# Mutating an antibody Fv against an SMI1/KNR4 family protein

The target, an SMI1/KNR4 family protein from Bacillota: MTAEEVFSALYDKYGVDFNWHLLPLLQANGNFVEELKREIGNDHFLYHKKIWAVAKCDSNDDVLYVTGNELGTDTYYIFHLTYSAHNSDGFPKYEEFPDIYAMKKFIEQSFVENYM

The starting Fv: VH: EVQLVESGGGLVQPGGSLRLSCAASGFTFKKFEMNWVRQAPGKGLEWVGEIDPYYSRYTTHYAESVKGRFTISRDDSKNSLYLQMNSLKTEDTAVYYCARLDYGSIFGLRRKDNESPWGQGTTVTVSS VL: DIVMTQTPLSLSVTPGQPASISCKSSQSLEGYRGINYLNWVLQKPGQSPQRLIYEASNRSSGVPDRFSGSGSGTDFTLKISRVEAEDVGVYYCMQTLGKYTFGQGTKLEIK

Modelled complex:
């Protein structure tokens, strides 16, 4: 199961009211990744890892990221971006998901609880 | 069979407008990013722009050379891709292809459909 | 924009001999899961472009195994182990990591 399949299926199930959209490849290593790195700073465990932006929440500043690194297992993160000039030790808050199924479950449950 | 067929090319004066169409068949059109690529006479390939699927909010991206003048749209109910070209210049003279270019992008690395169809192209000539 | 630079721009090859085309990008094309977002495309005379190689090294369906792609990061190579008459045309590398860009093209001719 891929992120494309997850978001395609969620849109097919919930229609245009679904509150996340999948980011195109052109945005996957662009402004959302640059902003995340700026906010977490070079001491954060993700700063030197390859990370890609996967999806954007339409109603707030949340962004879904993935680390598809050399050990072949994807870890997903939802970061609550602040867009503040400086974040101190209170790193942008985040949720971590060990796989795509945990991520899908969280996003779908959040939509159902908050928008239905 | 996967097919892409462009139409709408022709002769137009500088400053004019033209709308190209691309009819798709043989695949689930709505689930794919679609692209326009052009080739000026005797020149190489130049990407014009793309439009993303419904689950990416139909986001569009353009080459800088056409930004603000060209608009890509799609009608998933008609399996059709469009290119609206305004403020045409002589340097826009080219064969225009519609194409499906990206297969392993966007975390969709398991492409069951591993094809990269290109249309046969439609010729746009911008001449005074 | 990611600039793609091909060398040589023209290549004249005796049938049965090998050919090699280099493509260099202005930045790394390595992305998600270590994938290199680099394609090779052939345009035969009078035809639409067709993809030969995707993700730097995978042959598209129907592409003969005399074609091979290699490389990673910023340096990529297309090799033809034994050039045949049907291989004439213009070869383009294309990156799909950013806004898509093509190399200048390499015209392959038969001596």
């Amino acid at each position: 199961m891929t992120a494309e399949e997850v978001f395609s299926a969620l849109y097919d199930k919930y229609g245009v009211d679904f509150n996340w959209h999948l980011l195109p490849l052109l945005q996957a290593n662009g402004n959302f990744v640059e902003e995340l790195k700026r906010e977490i700073g070079n001491d954060h465990f993700l700063y030197h890892k390859k990370i890609w932006a996967v999806a954007k929440c339409d109603s707030n500043d949340d962004v879904l990221y993935v680390t598809g690194n050399e050990l072949g297992t994807d870890t997903y993160y939802i970061f609550h971006l602040t867009y503040s000039a400086h974040n101190s030790d209170g790193f942008p808050k985040y949720e971590e998901f060990p796989d795509i199924y945990a991520m899908k479950k969280f996003i779908e449950q959040s939509f159902v609880e908050n928008y239905m | 069979e996967v097919q892409l067929v462009e139409s709408g090319g022709g002769l137009v004066q500088p400053g004019g407008s033209l709308r190209l169409s691309c009819a798709a068949s043989g695949f689930t059109f709505k689930k794919f990013e679609m692209n326009w690529v052009r080739q000026a006479p005797g020149k190489g390939l130049e990407w014009v722009g793309e439009i993303d699927p419904y689950y990416s909010r139909y986001t569009t991206h353009y080459a800088e050379s056409v930004k603000g003048r060209f608009t890509i749209s799609r009608d998933d109910s008609k399996n059709s891709l469009y290119l609206q070209m305004n403020s045409l210049k002589t340097e826009d003279t080219a064969v225009y292809y519609c194409a499906r270019l990206d297969y392993g992008s966007i975390f969709g690395l398991r492409r069951k459909d591993n094809e990269s169809p290109w249309g046969q192209g439609t010729t746009v000539t911008v001449s005074s | 924009d990611i600039v793609m630079t091909q060398t040589p721009l023209s290549l004249s090859v005796t049938p049965g001999q090998p050919a090699s085309i280099s493509c260099k990008s202005s930045q790394s094309l390595e992305g998600y899961r270590g994938i290199n977002y680099l394609n090779w495309v052939l345009q035969k005379p009078g035809q639409s472009p067709q993809r030969l190689i995707y993700e730097a090294s995978n042959r598209s369906s129907g592409v003969p195994d005399r074609f091979s792609g290699s490389g990673s990061g910023t340096d990529f190579t297309l090799k033809i182990s034994r050039v045949e008459a049907e291989d004439v045309g213009v070869y383009y590398c294309m990156q799909t990591l950013g806004k898509y860009t093509f190399g200048q093209g390499t015209k392959l001719e038969i001596k």

Numbering is sequential along each chain. Antibody residues are marked heavy or light, and unmarked residues are the target's.

Heavy CDR-H2 lay against the helix bearing E4, S8, Y11 and D12, and the strand at H21 and L22. CDR-H3 and the light chain shared a hydrophobic surface including L25, L26, W52, V54 and V66, with D74 alongside. All structures, gains, losses and ties here are computational estimates, not measurements.

## Heavy R57E and light L97V

Heavy R to E at position 57, with light L to V at position 97, appeared detrimental to predicted binding. The arginine had hydrogen-bonded to Y11 and the F18 backbone and paired with D58. Glutamate kept only the H21 packing and probably repelled D58. The light-chain position was marginal either way, although light K99 lost L26.

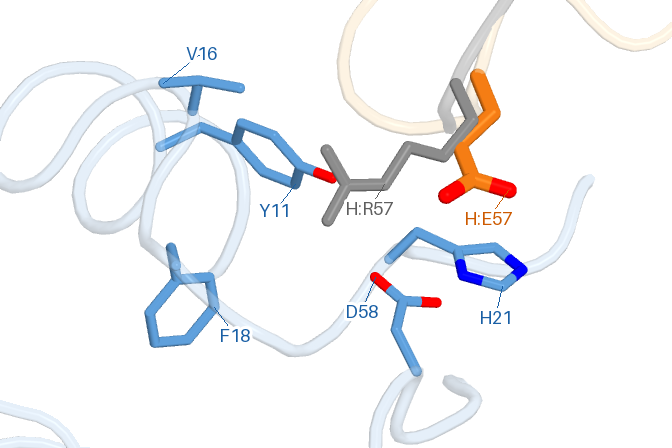
Heavy R (gray) to E (orange) at position 57, with target Y11, F18, H21 and D58 in blue. Each close-up shows one of several predicted models, with close polar atoms joined by dashes; the text follows the consensus of the predictions, so the two can differ.

## Heavy Y103S and light K99L

Carrying heavy Y to S at position 103 and light K to L at position 99, the Fv improved in predicted binding and became the incumbent. Heavy 103 had no stable contact before or after. Leucine, like lysine, rested on L26 and plausibly suited that nonpolar partner better, but either mutation could have contributed.

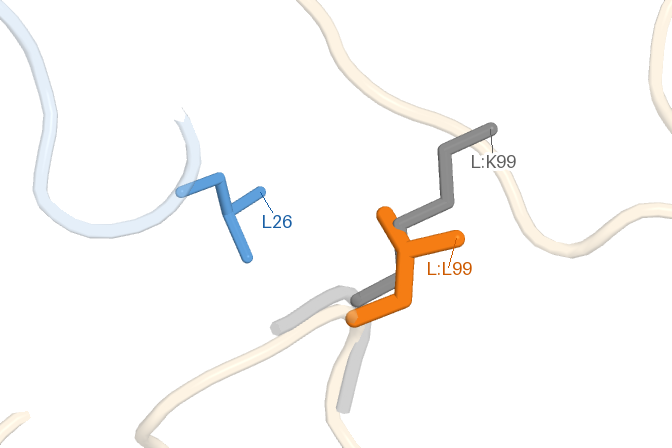
Light K to L at position 99, beside target L26.

## Heavy Y55F and light L97R

For heavy Y to F at position 55 with light L to R at position 97, the computed verdict was unfavorable. Phenylalanine preserved the packing and the backbone bond to L22, but lacked the hydroxyl that had bonded to E4. The arginine put charge at the fringe of L25, L26 and W52, another possible cost.

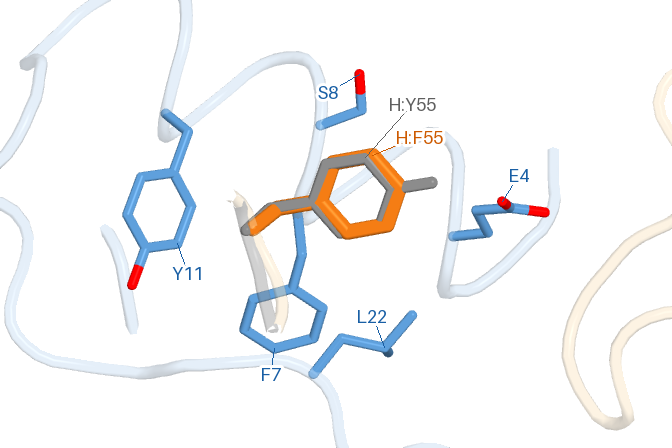
Heavy Y to F at position 55, with target E4, S8, Y11 and L22.

## Heavy Y55V and light Y37P

Between the incumbent and the mutant with heavy Y to V at position 55 and light Y to P at position 37, the better predicted binder was the incumbent. Valine held Y11 and L22 but no longer reached E4 or S8, while proline gave up L25. Both rings had probably supplied useful packing.

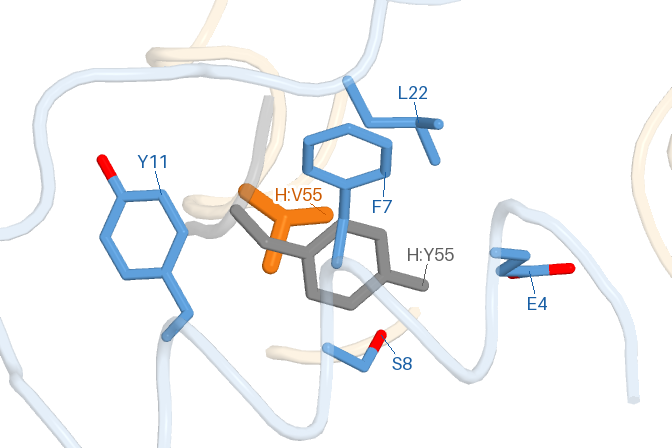
Heavy Y to V at position 55, with target E4, S8, Y11 and L22.

## Heavy Y55R and heavy S56D

Heavy Y to R at position 55, with heavy S to D at position 56, appeared severely detrimental to modelled binding. Arginine retained only Y11, and aspartate lay against P24. Both hydrogen bonds to the L22 backbone disappeared and the Fv shifted, suggesting that the original pair had anchored the loop.

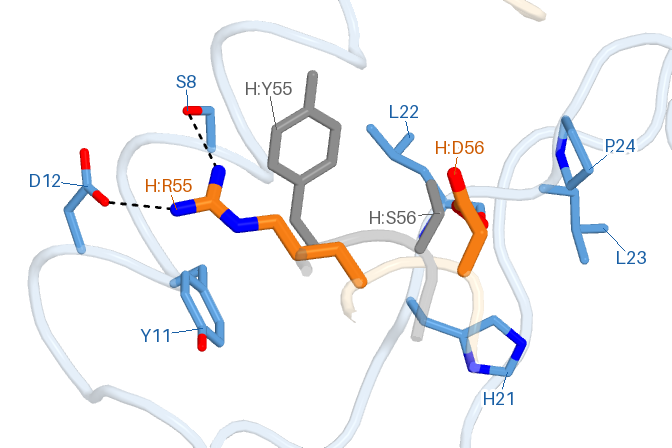
Heavy Y to R at position 55 and S to D at position 56, with target Y11, L22 and P24.

## Heavy S105R and heavy F107V

With heavy S to R at position 105 and heavy F to V at position 107, predicted binding fell far below the incumbent's. Phenylalanine had covered A3, A53, V54 and V66, whereas valine only grazed A3, probably leaving that patch underfilled. The arginine made little contact, and new salt bridges elsewhere did not compensate.

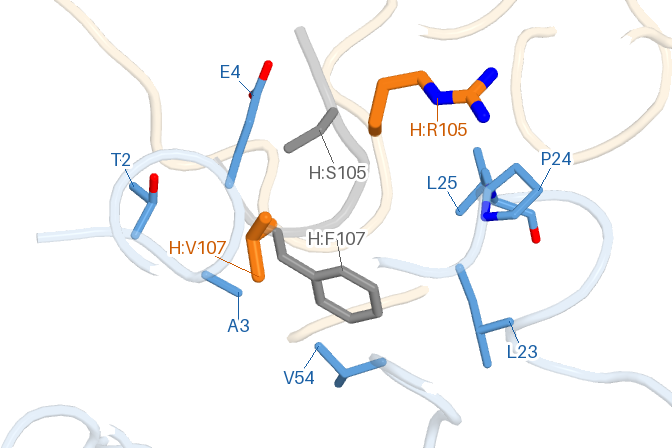
Heavy S to R at position 105 and F to V at position 107, with target A3, E4, L25 and V54.

## Light R33M and light Y37W

The computed verdict on light R to M at position 33 with light Y to W at position 37 was strongly unfavorable. Neutral methionine forfeited the salt bridge to D74, while tryptophan kept the L25 contact. The missing charge was the visible suspect, though the bulkier ring may also have mattered.

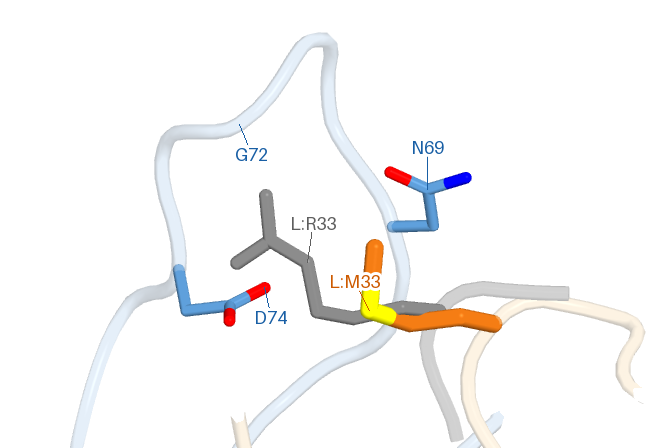
Light R to M at position 33, with target N69, G72 and D74.

## Heavy Y54R and light L99V

Against heavy Y to R at position 54 with light L to V at position 99, the incumbent was by far the better predicted binder. Arginine abandoned Y11 and D12 to pair with E4, and heavy K31 lost S8 and D12. The shorter valine scarcely reached L26, so both chains gave up contacts.

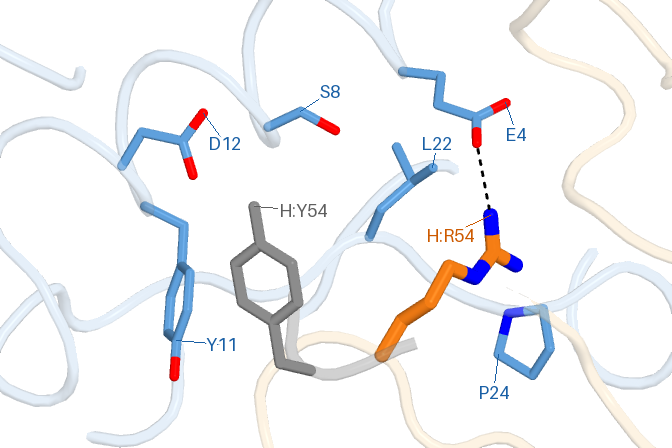
Heavy Y to R at position 54, with target E4, Y11 and D12.

## Heavy D52H and heavy L109I

Heavy D to H at position 52, with heavy L to I at position 109, appeared highly beneficial to predicted binding, and this mutant became the incumbent. Histidine stayed on P24, where a ring may suit proline better than a carboxylate. Isoleucine lost leucine's glancing contact with T2.

Elsewhere, heavy G104 gained a backbone bond to L25, heavy F107 reached T2, and heavy R110 met E5. The benefit may have been partly indirect and could not be assigned to either mutation.

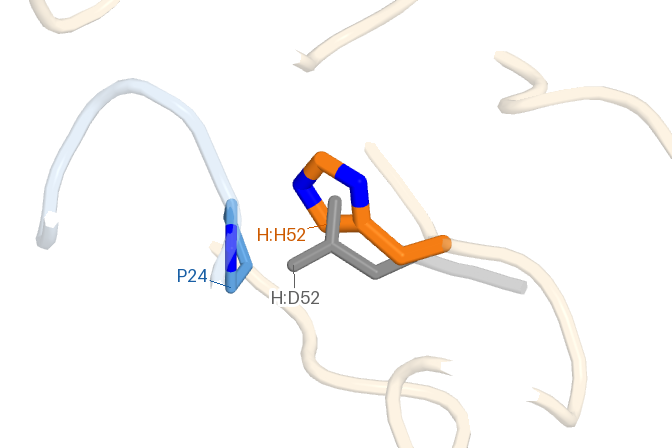
Heavy D to H at position 52, beside target P24.

## Heavy R57Y and light L99I

Carrying heavy R to Y at position 57 and light L to I at position 99, the Fv was greatly impaired in predicted binding relative to the new incumbent. Tyrosine kept the Y11 and H21 packing and hydrogen-bonded to D58, apparently a poor exchange for arginine's salt bridge and bonds to Y11 and F18. Isoleucine still touched L26.

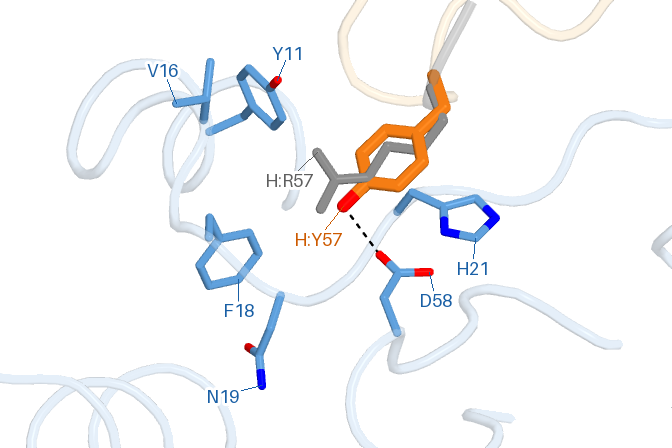
Heavy R to Y at position 57, with target Y11, F18, H21 and D58.

## Heavy S105Y and light G31I

For heavy S to Y at position 105 with light G to I at position 31, the computed verdict was neutral, and the incumbent stayed. Tyrosine traded a hydrogen bond to E4 for packing against E4 and L22 through P24, perhaps an even exchange. Isoleucine merely brushed L25 and W52.

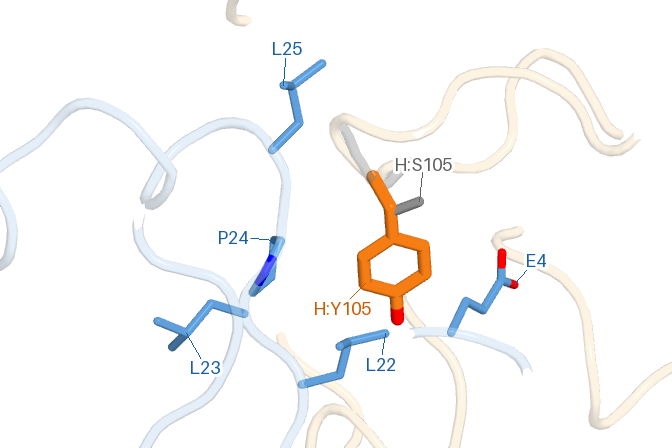
Heavy S to Y at position 105, with target E4, L22, L23 and P24.

## Heavy I106F and light G31M

Between the incumbent and the mutant with heavy I to F at position 106 and light G to M at position 31, neither was clearly the better predicted binder. Phenylalanine added A28 and V66, and methionine settled against W52. However, light Y32 lost V66 and heavy G104 lost its backbone bond, possibly cancelling the gains. Neither mutation was kept.

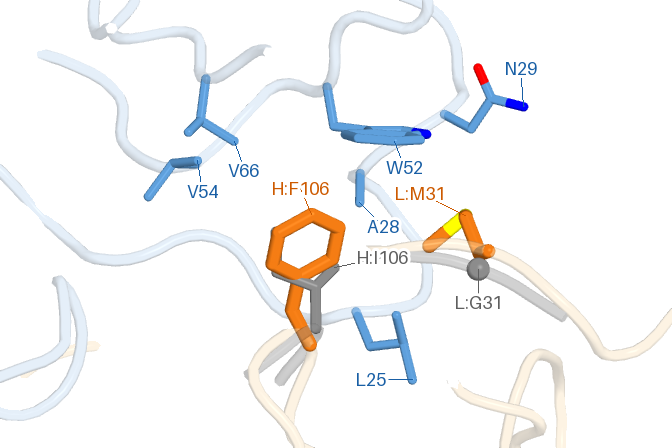
Heavy I to F at position 106 and light G to M at position 31, with target L25, A28, W52 and V66.

## Light Y32L and light R33L

Light Y to L at position 32, with light R to L at position 33, appeared detrimental to computed binding. Contact with W52 survived, but the V66 packing went, as did the hydrogen bond and salt bridge to D74. Leucines offered that carboxylate no polar partner, a likely reason for the decline.

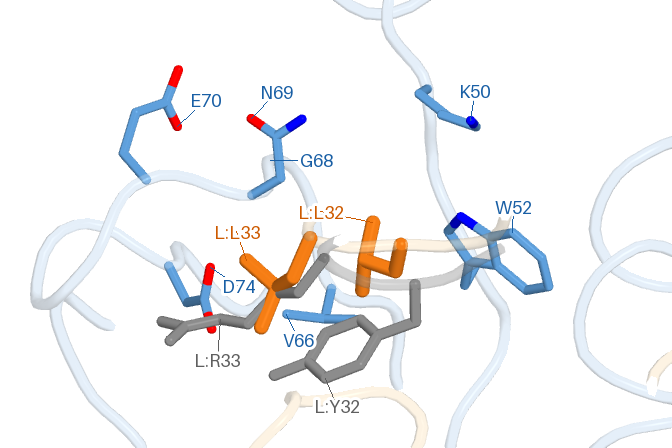
Light Y to L at position 32 and R to L at position 33, with target W52, V66 and D74.

## Heavy Y54H and light R33K

With heavy Y to H at position 54 and light R to K at position 33, predicted binding was essentially unchanged, and the incumbent remained. Histidine lost the D12 hydrogen bond but kept Y11, and lysine preserved the D74 salt bridge. A ring and a positive charge, respectively, seemed sufficient.

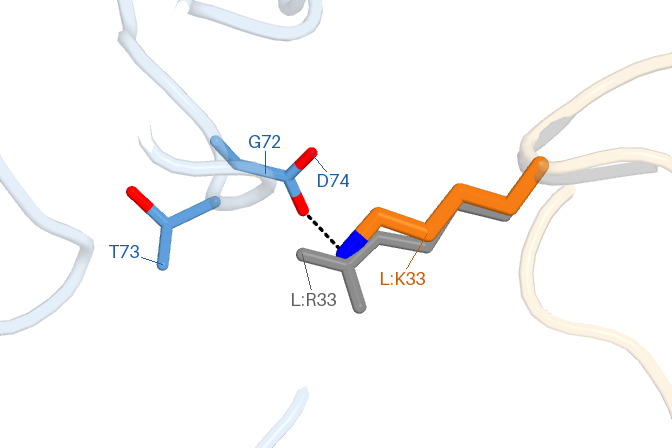
Light R to K at position 33, with target G72, T73 and D74.

## Heavy R57F and heavy S105P

The modelled verdict on heavy R to F at position 57 with heavy S to P at position 105 was unfavorable. Phenylalanine lay against H21 and D58 without arginine's polar bonds. Proline lost the bond to E4, and neighbouring heavy G104 released L25, so either loop could have been responsible.

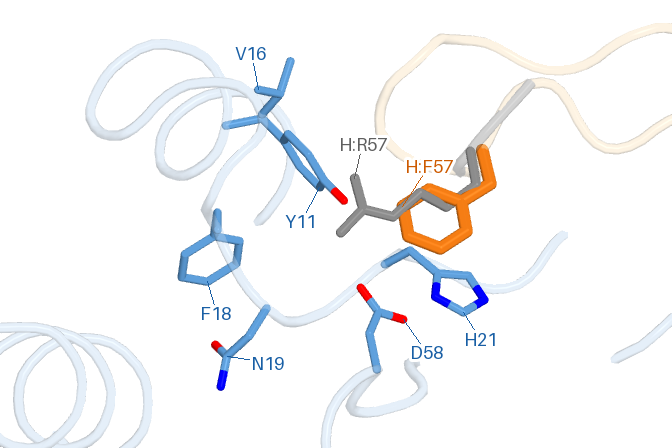
Heavy R to F at position 57, with target Y11, F18, H21 and D58.

## Heavy S56G and light Y32I

Against heavy S to G at position 56 with light Y to I at position 32, the incumbent was much the better predicted binder. Glycine lacked serine's bond to the L22 backbone. Isoleucine kept W52 and met T67 but lost V66 and D74. Heavy K31 and heavy Y55 also shed hydrogen bonds, suggesting wider loosening.

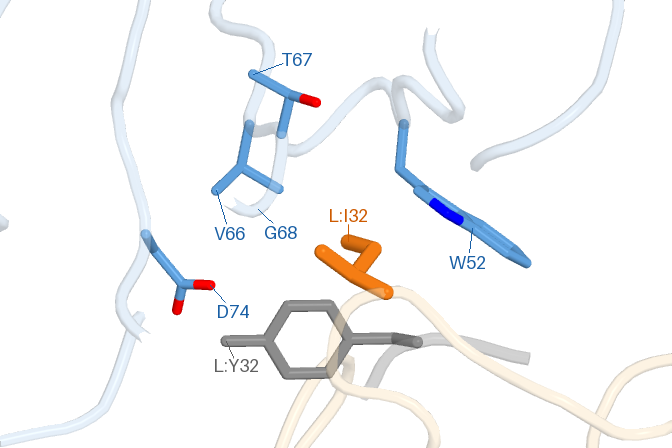
Light Y to I at position 32, with target W52, V66, T67 and D74.

## The best design and what the target favored

The best-ranked Fv: VH: EVQLVESGGGLVQPGGSLRLSCAASGFTFKKFEMNWVRQAPGKGLEWVGEIHPYYSRYTTHYAESVKGRFTISRDDSKNSLYLQMNSLKTEDTAVYYCARLDSGSIFGIRRKDNESPWGQGTTVTVSS VL: DIVMTQTPLSLSVTPGQPASISCKSSQSLEGYRGINYLNWVLQKPGQSPQRLIYEASNRSSGVPDRFSGSGSGTDFTLKISRVEAEDVGVYYCMQTLGLYTFGQGTKLEIK

It carried heavy H52, heavy S103, heavy I109 and light L99. Its interface was confidently modelled, and its predicted binding was far better than the start's.

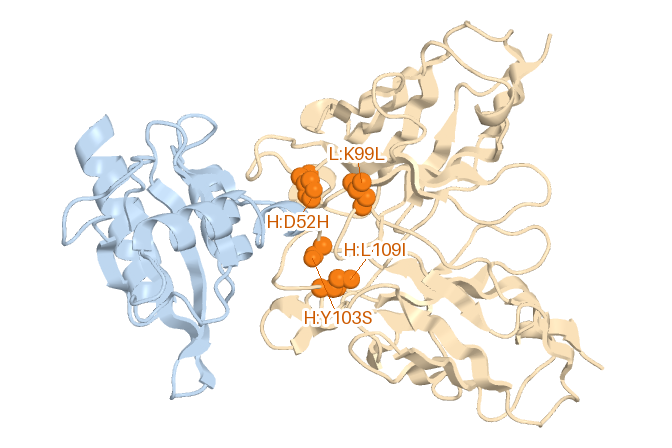
The final complex, with the target pale blue, the binder pale orange and side chains differing from the start as orange spheres.

Because mutations came in pairs, preferences at single positions remained inferences. In heavy CDR-H2, the predictions favored histidine at 52 against P24, a ring at 54 against Y11, tyrosine at 55 spanning E4 and L22, serine at 56 bonding to the L22 backbone, and arginine at 57 facing D58. On the hydrophobic surface they favored phenylalanine at heavy 107, tyrosine at light 37 and leucine at light 99. D74 was best served by tyrosine at light 32 and a positive charge at light 33.

The predictions disfavored acidic or aromatic replacements for heavy R57, shrinking heavy Y55 or heavy F107, and removing the polar partners of D74. Extra hydrophobic bulk at heavy 105, heavy 106 and light 31 brought no clear predicted gain.